User: What surface of the bacterial large ribosomal subunit protein uL24 does this nanobody cover?

Target: MKKIRKGDRVVILSGNDKGRSGEVIKVNPGESKALVRGINMVKRHQRQTQKQEAGIISKEAPIHLSNLAIADPKDGKPTRVGFRMNADGGKVRFAKRSGELIDG

Starting nanobody: QVQLQESGGGLVQAGGSLRLTCALSERSSDISELGWFRQPPGKEREFVASLFSDSGNPHYTDSVKGRFTISRDNAENTLYLQMNSLKTEDTAVYYCAALRTGGAWYREEYAYWGQGTQVTVSS

The two are predicted to dock like this:
């Protein structure tokens, strides 16, 4: 069961973006990497597409999952993730720091 | 620079509803998340709800899940908090907030804050 998923709010733990937060926009589980909105921005040479002009653009580069923590729903501080069973028998994530549910 | 103005607070009986509104002075691409915080009497300001600017994906503190709904109207540059099934524990000054891209809520220097609107829930 994955700890970090698309749509999560995460905090960056290391590197130039340490302490920043953002929304996970894509997860690549095979490489243990994710894209986080507005984080780890790099410039790319972009070929013209239907929605984008050709040229140099900024876009997110992958970040290894070990450099990310879930942002605690209580206050946005980094937290480890736990799992517990809900009333319907499904597993849900919770923030170990605060005890608050991550899943809805 | 974005400015935030809350409205819709007031006195309401327990079990009642209120809708808070936050007008933002401008649309800004530098804002990644919009949110509501509250400061109960004698307590520190605490997180209530937020949503991501791009996806609209919301987040709520546990004590308000199922009772409060955060939403926004991009055309009017307005953030809402619908508060249902209000409890006396919800009494607080409610603040609208906007988080700059890449910031974090616990790093308050990255956030713009409104002046607050009082919500009082009587039994």
């Amino acid at each position: 069961m994955k700890k970090i998923r698309k749509g999560d709010r995460v905090v960056i733990l290391s590197g130039n973006d340490k302490g920043r937060s953002g929304e996970v926009i894509k997860v690549n589980p095979g490489e243990s990497k994710a894209l986080v909105r507005g984080i780890n921005m790099v410039k790319r040479h972009q070929r013209q597409t239907q929605k984008q002009e050709a040229g140099i653009i900024s876009k997110e580069a992958p970040i290894h999952l070990s450099n990310l923590a879930i942002a605690d729903p209580k206050d946005g501080k980094p937290t480890r993730v736990g799992f517990r069973m809900n009333a319907d028998g499904g597993k849900v994530r919770f923030a170990k720091r605060s005890g608050e549910l991550i899943d809805g | 620079q974005v400015q935030l103005q809350e409205s819709g607070g007031g006195l309401v009986q327990a079990g009642g509803s209120l809708r808070l509104t936050c007008a933002l002075s401008e649309r800004s691409s530098d804002i990644s998340e919009l949110g509501w915080f509250r400061q109960p009497p004698g307590k520190e300001r605490e997180f209530v709800a937020s949503l991501f600017s791009d996806s609209g994906n919301p987040h709520y503190t546990d004590s308000v899940k199922g009772r409060f709904t955060i939403s926004r109207d991009n055309a009017e540059n307005t953030l809402y908090l619908q508060m249902n099934s209000l409890k006396t524990e919800d009494t607080a000054v409610y603040y609208c907030a906007a988080l700059r891209t890449g910031g974090a809520w616990y790093r308050e220097e990255y956030a713009y804050w409104g002046q607050g609107t009082q919500v009082t829930v009587s039994s």

Advisor: It covers a patch of strands bearing target Arg9, Arg20, Ser21 and Glu23, along with loops around Arg37, Pro73 to Pro78, and Glu100. CDR1 and CDR2 meet Arg9, CDR3 runs beside Ser21, and the framework reaches Glu100. Numbering is sequential along each chain, with no antibody scheme. Nothing here is measured: structures and binding outcomes alike come from a model.

User: Take H59K/Y106R in the nanobody. His59 in CDR2 rests on target Arg9, and Tyr106 in CDR3 on target Gly76, Lys77 and Pro78. How does this mutant bind compared with the start?

Advisor: It is predicted to bind far more weakly, so the start remains the working design. No reliable pose emerges. Both mutations bring positive charge toward basic residues, so repulsion is plausible, but their effects cannot be separated.

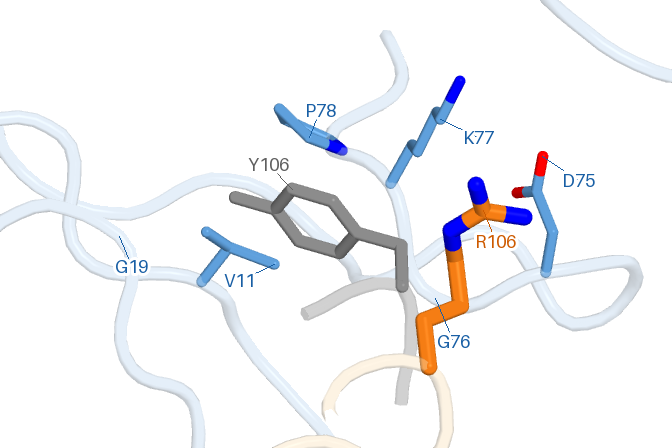
Y106R near target Asp75, Gly76, Lys77 and Pro78, with the old side chain gray, the new one orange and target residues blue. Each close-up shows one of several predicted models, with close polar atoms joined by dashes; the text follows the consensus of the predictions, so the two can differ.

User: Asp54 in CDR2 forms a salt bridge with target Arg37, while Tyr110 in CDR3 has no steady contact. Would D54A/Y110S be a stronger or weaker binder?

Advisor: Stronger, by prediction, and it becomes the working design. Ala54 lies against Arg37, Ser110 makes no lasting contact, and the nanobody's Trp105 now packs on target Arg9. The salt bridge seems dispensable, though neither mutation alone can take the credit.

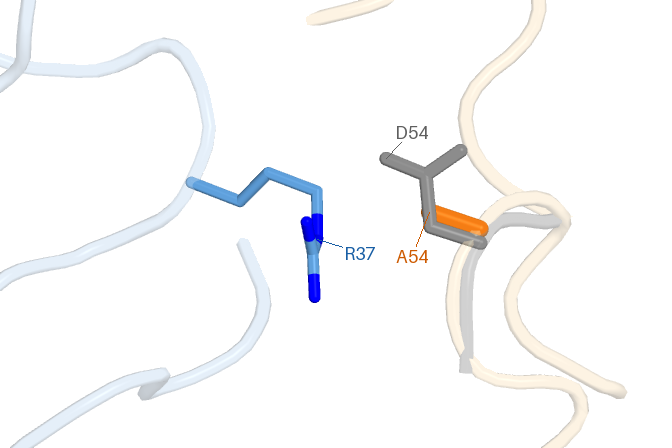
D54A beside target Arg37.

User: Arg107 in CDR3 hydrogen-bonds to the backbone of target Gly19. How does R107A affect the working design?

Advisor: It probably underperforms it in predicted binding and is not kept. Ala107 has no steady hold on the target. A methyl group can neither reach as far nor donate a hydrogen bond, which likely explains the drop.

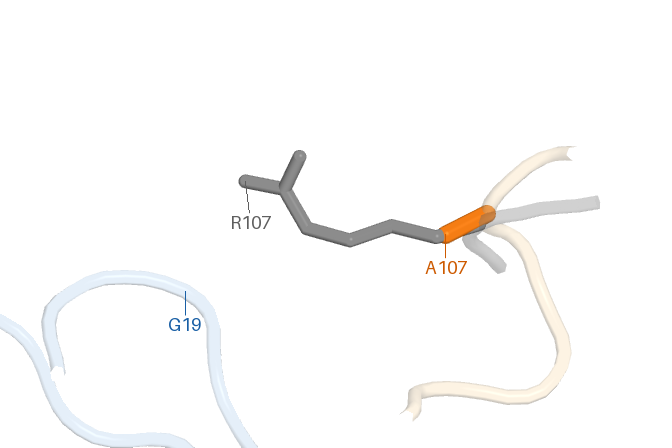
R107A with target Gly19.

User: Phe52 in CDR2 sits against target Arg9 and Glu23. What is the expected outcome of F52W?

Advisor: Binding is likely to be severely impaired, and the model cannot place the mutant with confidence. The larger indole may not fit where a phenyl ring lies across those two side chains.

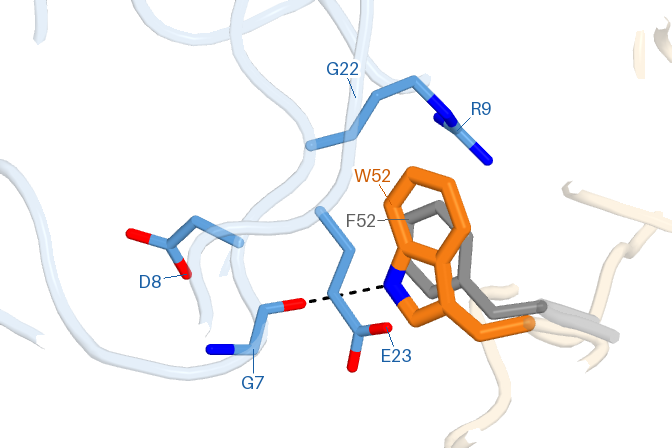
F52W among target Gly7, Arg9 and Glu23.

User: Ser55, also in CDR2, hydrogen-bonds to target Glu23. Does S55D hurt or help?

Advisor: It hurts predicted binding badly, leaving no dependable pose. Aspartate replaces a hydrogen-bond donor with a negative charge next to a glutamate, so repulsion is the likely cause.

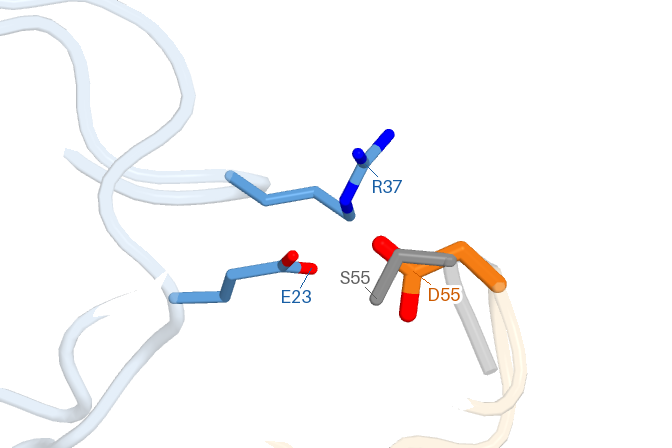
S55D near target Glu23 and Arg37.

User: Trp105 in CDR3 packs on target Arg9. Claim: the W105Y mutant and the working design bind about equally. True or false?

Advisor: False; the mutant is predicted to bind much worse. Tyr105 still touches Arg9, and the nanobody's Glu33 now packs there too, but two hydrogen bonds go: Ser50 to target Arg9, and Arg107 to target Gly19. The broad tryptophan ring may be what holds the arginine in position.

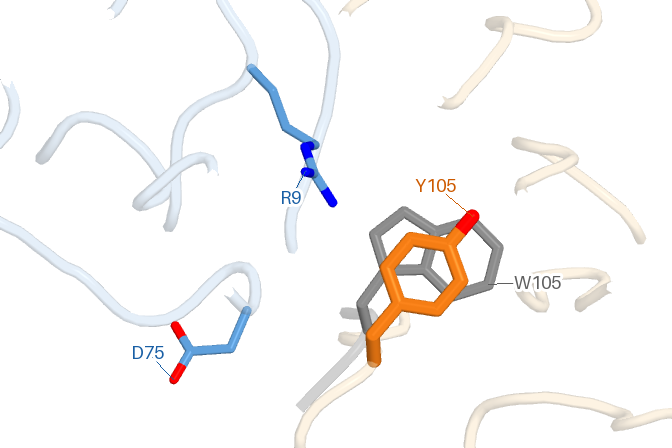
W105Y with target Arg9 and Asp75.

User: Gly103 in CDR3 only grazes target Ser21. How does G103F bind relative to the working design?

Advisor: More weakly, according to the model. Phe103 also just brushes Ser21, so the contacts do not explain the loss. The ring finds no new partner on the target.

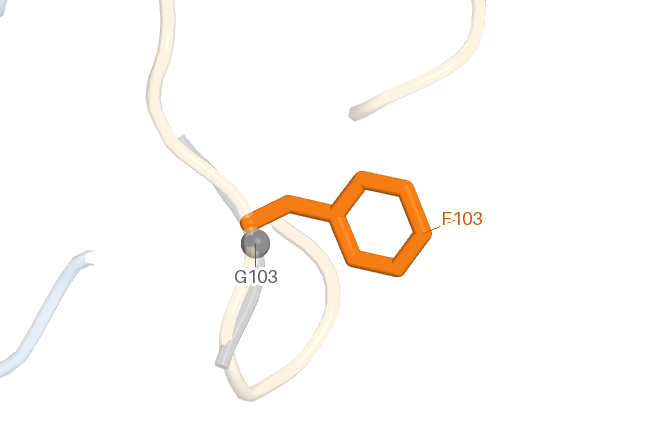
G103F, with no target residue close enough to draw.

User: With that glycine scarcely touching target Ser21, would G103D make a stronger or weaker binder?

Advisor: The prediction is stronger, and G103D joins the working design. Asp103 itself hardly meets Ser21, but its neighbors adjust. The nanobody's Thr101 packs on target Gly38, and Tyr106 takes over from Arg107 in bonding to the backbone of target Gly19. Framework Phe47 loses contact with target Lys74. The benefit may be indirect, through the shape of CDR3.

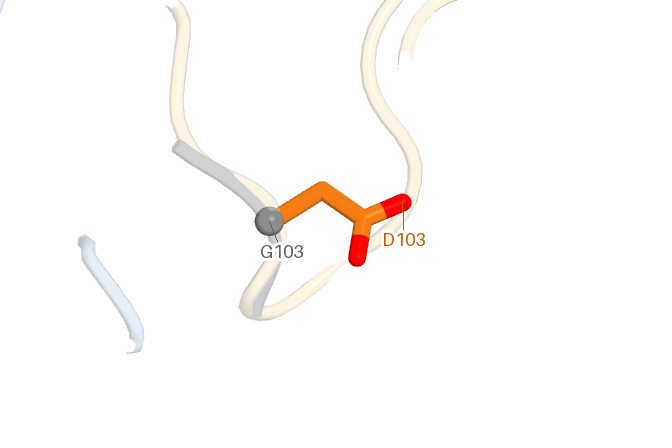
G103D, with no target residue within drawing range.

User: In CDR2, Ser50 hydrogen-bonds to target Arg9, and Phe52 lies on target Arg9 and Glu23. How does S50Y/F52N fare?

Advisor: It probably falls far short of the working design, with no trustworthy pose predicted. Tyrosine could crowd Arg9, while asparagine removes an aromatic face from it. Either might be responsible.

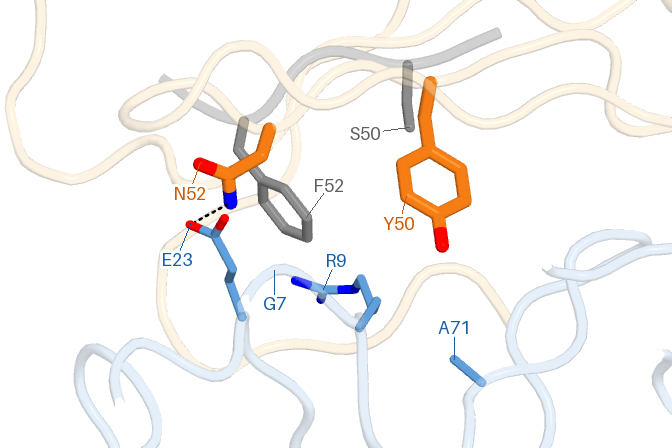
S50Y/F52N around target Gly7, Arg9, Glu23 and Ala71.

User: Gly102 in CDR3 pairs backbone to backbone with target Ser21. Tyr106 packs on target Val11, Gly76 and Lys77, and bonds to the backbones of Gly19 and Asp75. What is expected of G102N/Y106Q?

Advisor: Binding is likely much impaired. Asn102 keeps the pairing, packs on target Arg20, Gly38 and Ile39, and adds hydrogen bonds to Arg20, Ser21 and Arg37. Gln106 retains only Lys77, and the nanobody's Thr101 leaves target Gly38. Losing the tyrosine's contacts may outweigh the gains, or a side chain at 102 may itself be costly.

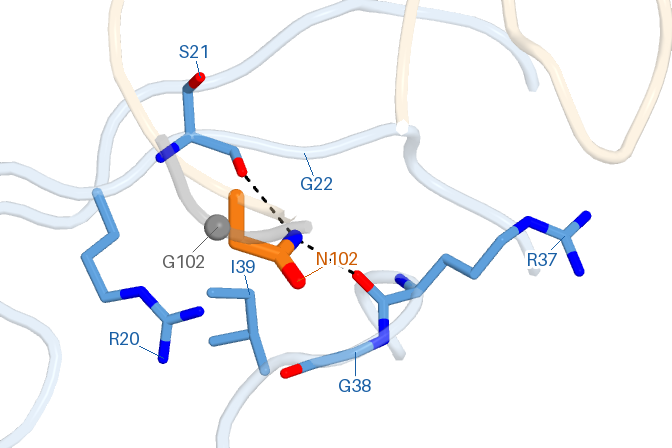
G102N amid target Arg20, Ser21, Arg37, Gly38 and Ile39.

User: Asp103 in CDR3 makes only glancing contact with target Ser21. Does D103E hurt or help?

Advisor: It hurts, in the prediction, so aspartate stays. Glu103 is just as marginal a contact. Elsewhere, Gly102 and Arg107 regain hydrogen bonds to target Arg20 and Gly19, but packing is lost between Thr101 and target Gly38, Tyr106 and target Val11, and Lys65 and target Gly104. Since the charge is unchanged, side-chain length seems to matter.

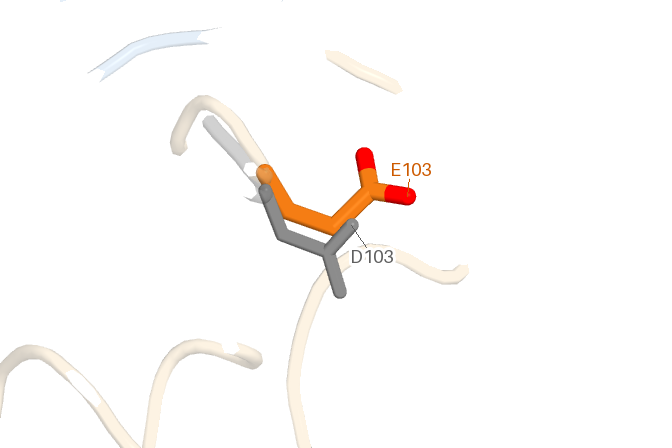
D103E, with no target residue near enough to show.

User: Gly102 bonds through its backbone to target Ser21. Claim: G102L binds about as well as the working design. True or false?

Advisor: False; its predicted binding is far worse. Leu102 packs on target Arg20, Gly38 and Ile39, but the Ser21 pairing passes to the nanobody's Asp103. Thr101 loses target Arg20 and Gly38, and Tyr106 loses its bond to target Asp75. Making room for a side chain appears to shift the loop.

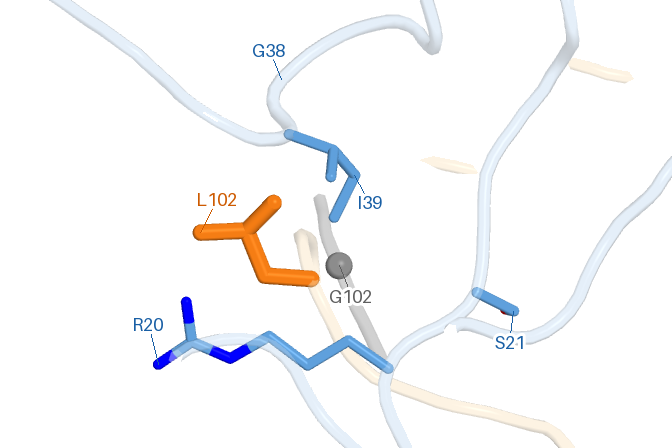
G102L against target Arg20, Ser21, Gly38 and Ile39.

User: How does G102D, replacing that same partner of target Ser21, compare in binding?

Advisor: It is modelled as binding far more weakly, even though Asp102 forms a salt bridge with target Arg20. Again Asp103 takes over the Ser21 pairing, Thr101 leaves target Gly38, and Tyr106 loses its bond to target Asp75. A favorable charge pair apparently cannot pay for the displaced backbone.

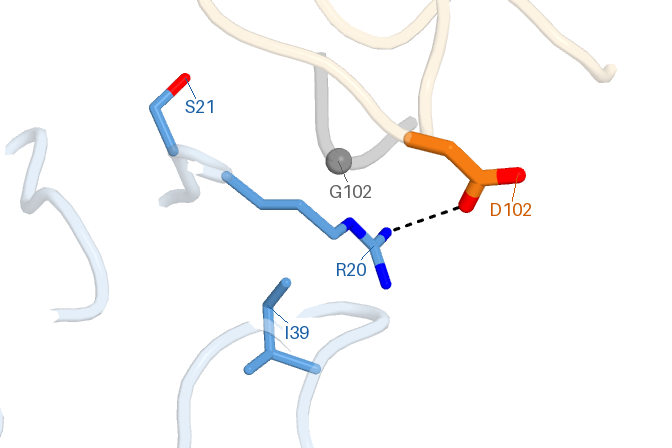
G102D with target Arg20, Ser21 and Ile39.

User: Tyr106 spans target Val11, Gly19 and Asp75 to Lys77. Would Y106W be a stronger or weaker binder?

Advisor: Much weaker, as computed. The pose rearranges: Trp106 lands on target Arg9, while the nanobody's Trp105 moves from Arg9 to target Lys74, Asp75 and Gly76. Thr101 loses target Arg20 and Gly38. The tyrosine's site probably cannot take a bulkier ring that lacks the hydroxyl.

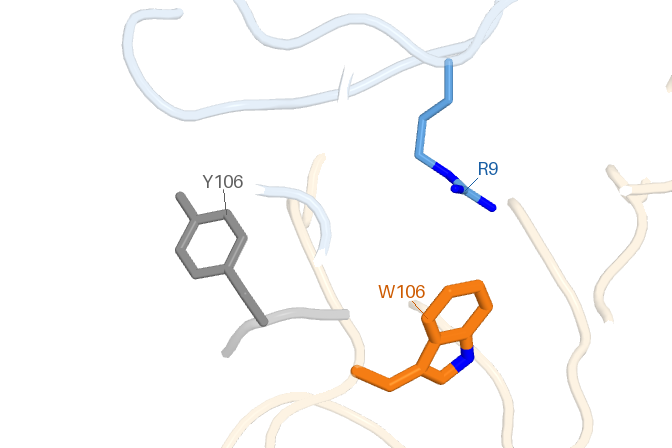
Y106W with target Arg9, the old binder laid onto the new pose.

User: Phe52 rests on target Arg9 and Glu23. How does F52L affect the binder?

Advisor: It probably underperforms the working design by a wide margin. In the predicted complex Leu52 touches the same two residues, and a few contacts appear elsewhere. However, Ser50 loses its bond to target Arg9, and framework Asp62 and Lys65 lose packing on target Leu101 and Gly104. Together with F52W, this suggests the site suits a flat ring of phenylalanine's size.

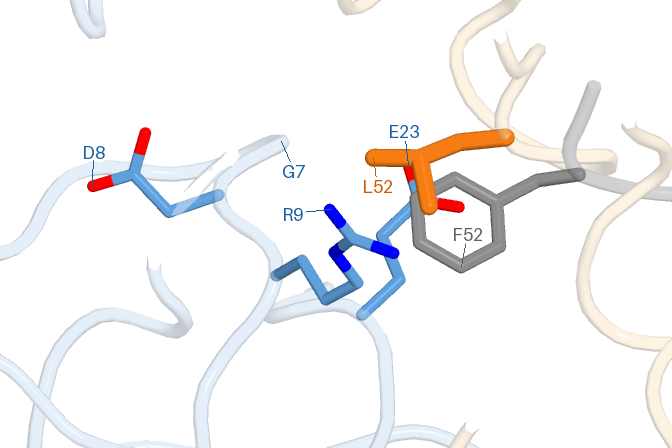
F52L beside target Gly7, Arg9 and Glu23.

User: Trp105 lies against target Arg9. What outcome is expected for W105E?

Advisor: Binding is likely greatly impaired, and no convincing pose is found. Glutamate could in principle pair with arginine, but, as with tyrosine, losing the broad indole surface seems to matter more. Nearby target Asp75 may also repel it.

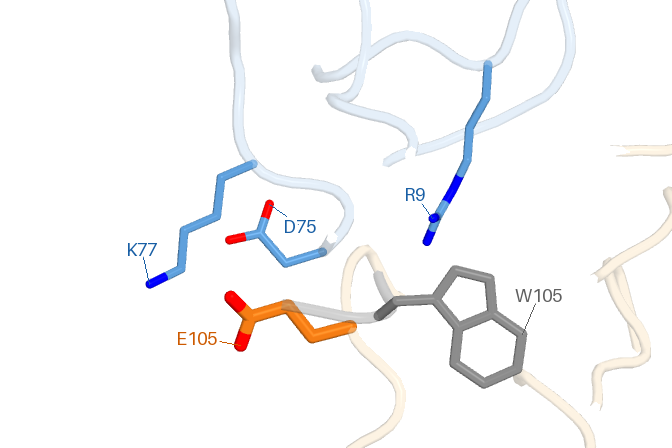
W105E near target Arg9, Asp75 and Lys77.

User: Ser50 bonds to target Arg9, and Gly102 to the backbone of target Ser21. Does S50K/G102Y hurt or help?

Advisor: It is predicted to hurt greatly, and the complex has no well-defined pose. Lysine puts positive charge beside Arg9, and tyrosine adds bulk where smaller side chains already fare poorly. The blame cannot be divided between them.

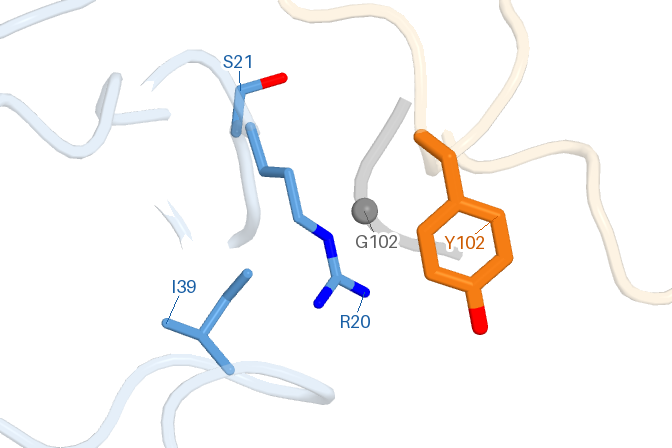
G102Y by target Arg20, Ser21 and Ile39.

User: In CDR2, Phe52 packs on target Arg9 and Glu23, and Asn57 hydrogen-bonds to Glu23. Claim: F52N/N57L binds about as well as the working design. True or false?

Advisor: False; it is expected to bind far worse, and its placement is uncertain. The ring is gone, and a leucine side chain cannot donate a hydrogen bond to Glu23. Either loss could account for the result.

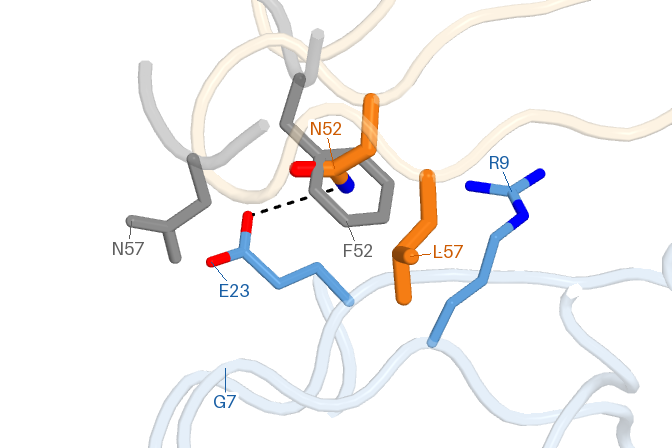
F52N/N57L near target Gly7, Arg9 and Glu23.

User: Gly102 holds the backbone pairing with target Ser21. How does G102E bind compared with the working design?

Advisor: Far more weakly, the model predicts, with no credible pose. Target Arg20 offers an opposite charge nearby, but this position probably needs glycine's small size or backbone freedom.

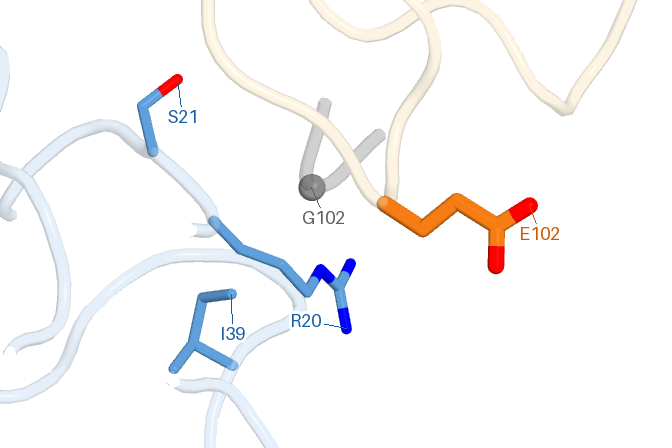
G102E alongside target Arg20, Ser21 and Ile39.

User: Which design comes out best overall?

Advisor: The one carrying D54A/G103D/Y110S. It is predicted to bind far better than the start, with moderate confidence in the modelled interface.

Its sequence is: QVQLQESGGGLVQAGGSLRLTCALSERSSDISELGWFRQPPGKEREFVASLFSASGNPHYTDSVKGRFTISRDNAENTLYLQMNSLKTEDTAVYYCAALRTGDAWYREESAYWGQGTQVTVSS

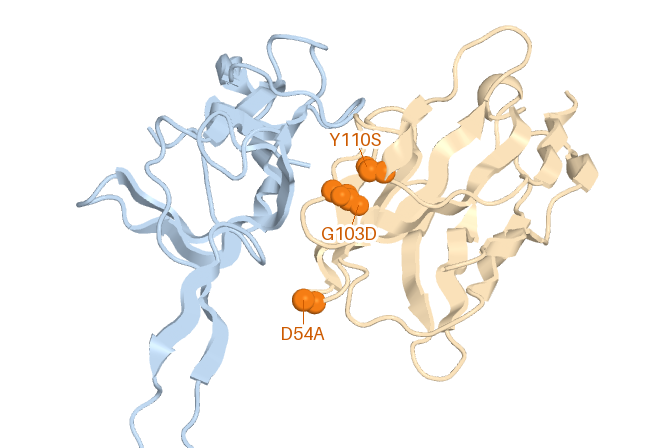
The whole final complex, with the target pale blue, the nanobody pale orange and the side chains that differ from the start as orange spheres.

User: What does this target want from a binder?

Advisor: The predictions favor surrounding target Arg9 with the nanobody's Phe52 and Trp105, a small hydrogen-bonding Ser50, and a salt bridge from Glu33. Target Glu23 is served by neutral donors at binder positions 55 and 57. Framework Thr61, Asp62 and Lys65 meet the target's tail from Glu100 to Gly104, though no mutant probes them.

In CDR3, the predictions favor Gly102 for backbone pairing with target Ser21, and Tyr106 for packing and hydrogen bonding between target Val11, Gly19 and the Asp75 loop. Aspartate does best of the residues tried at 103, despite little direct contact, and arginine beats alanine at 107. A salt bridge to target Arg37 appears optional.

They argue against any side chain at 102, against resizing the rings at 52, 105 and 106, and against negative charge beside target Glu23. Added positive charge near target Arg9 or Lys77 also looks unfavorable, though that rests only on paired mutations.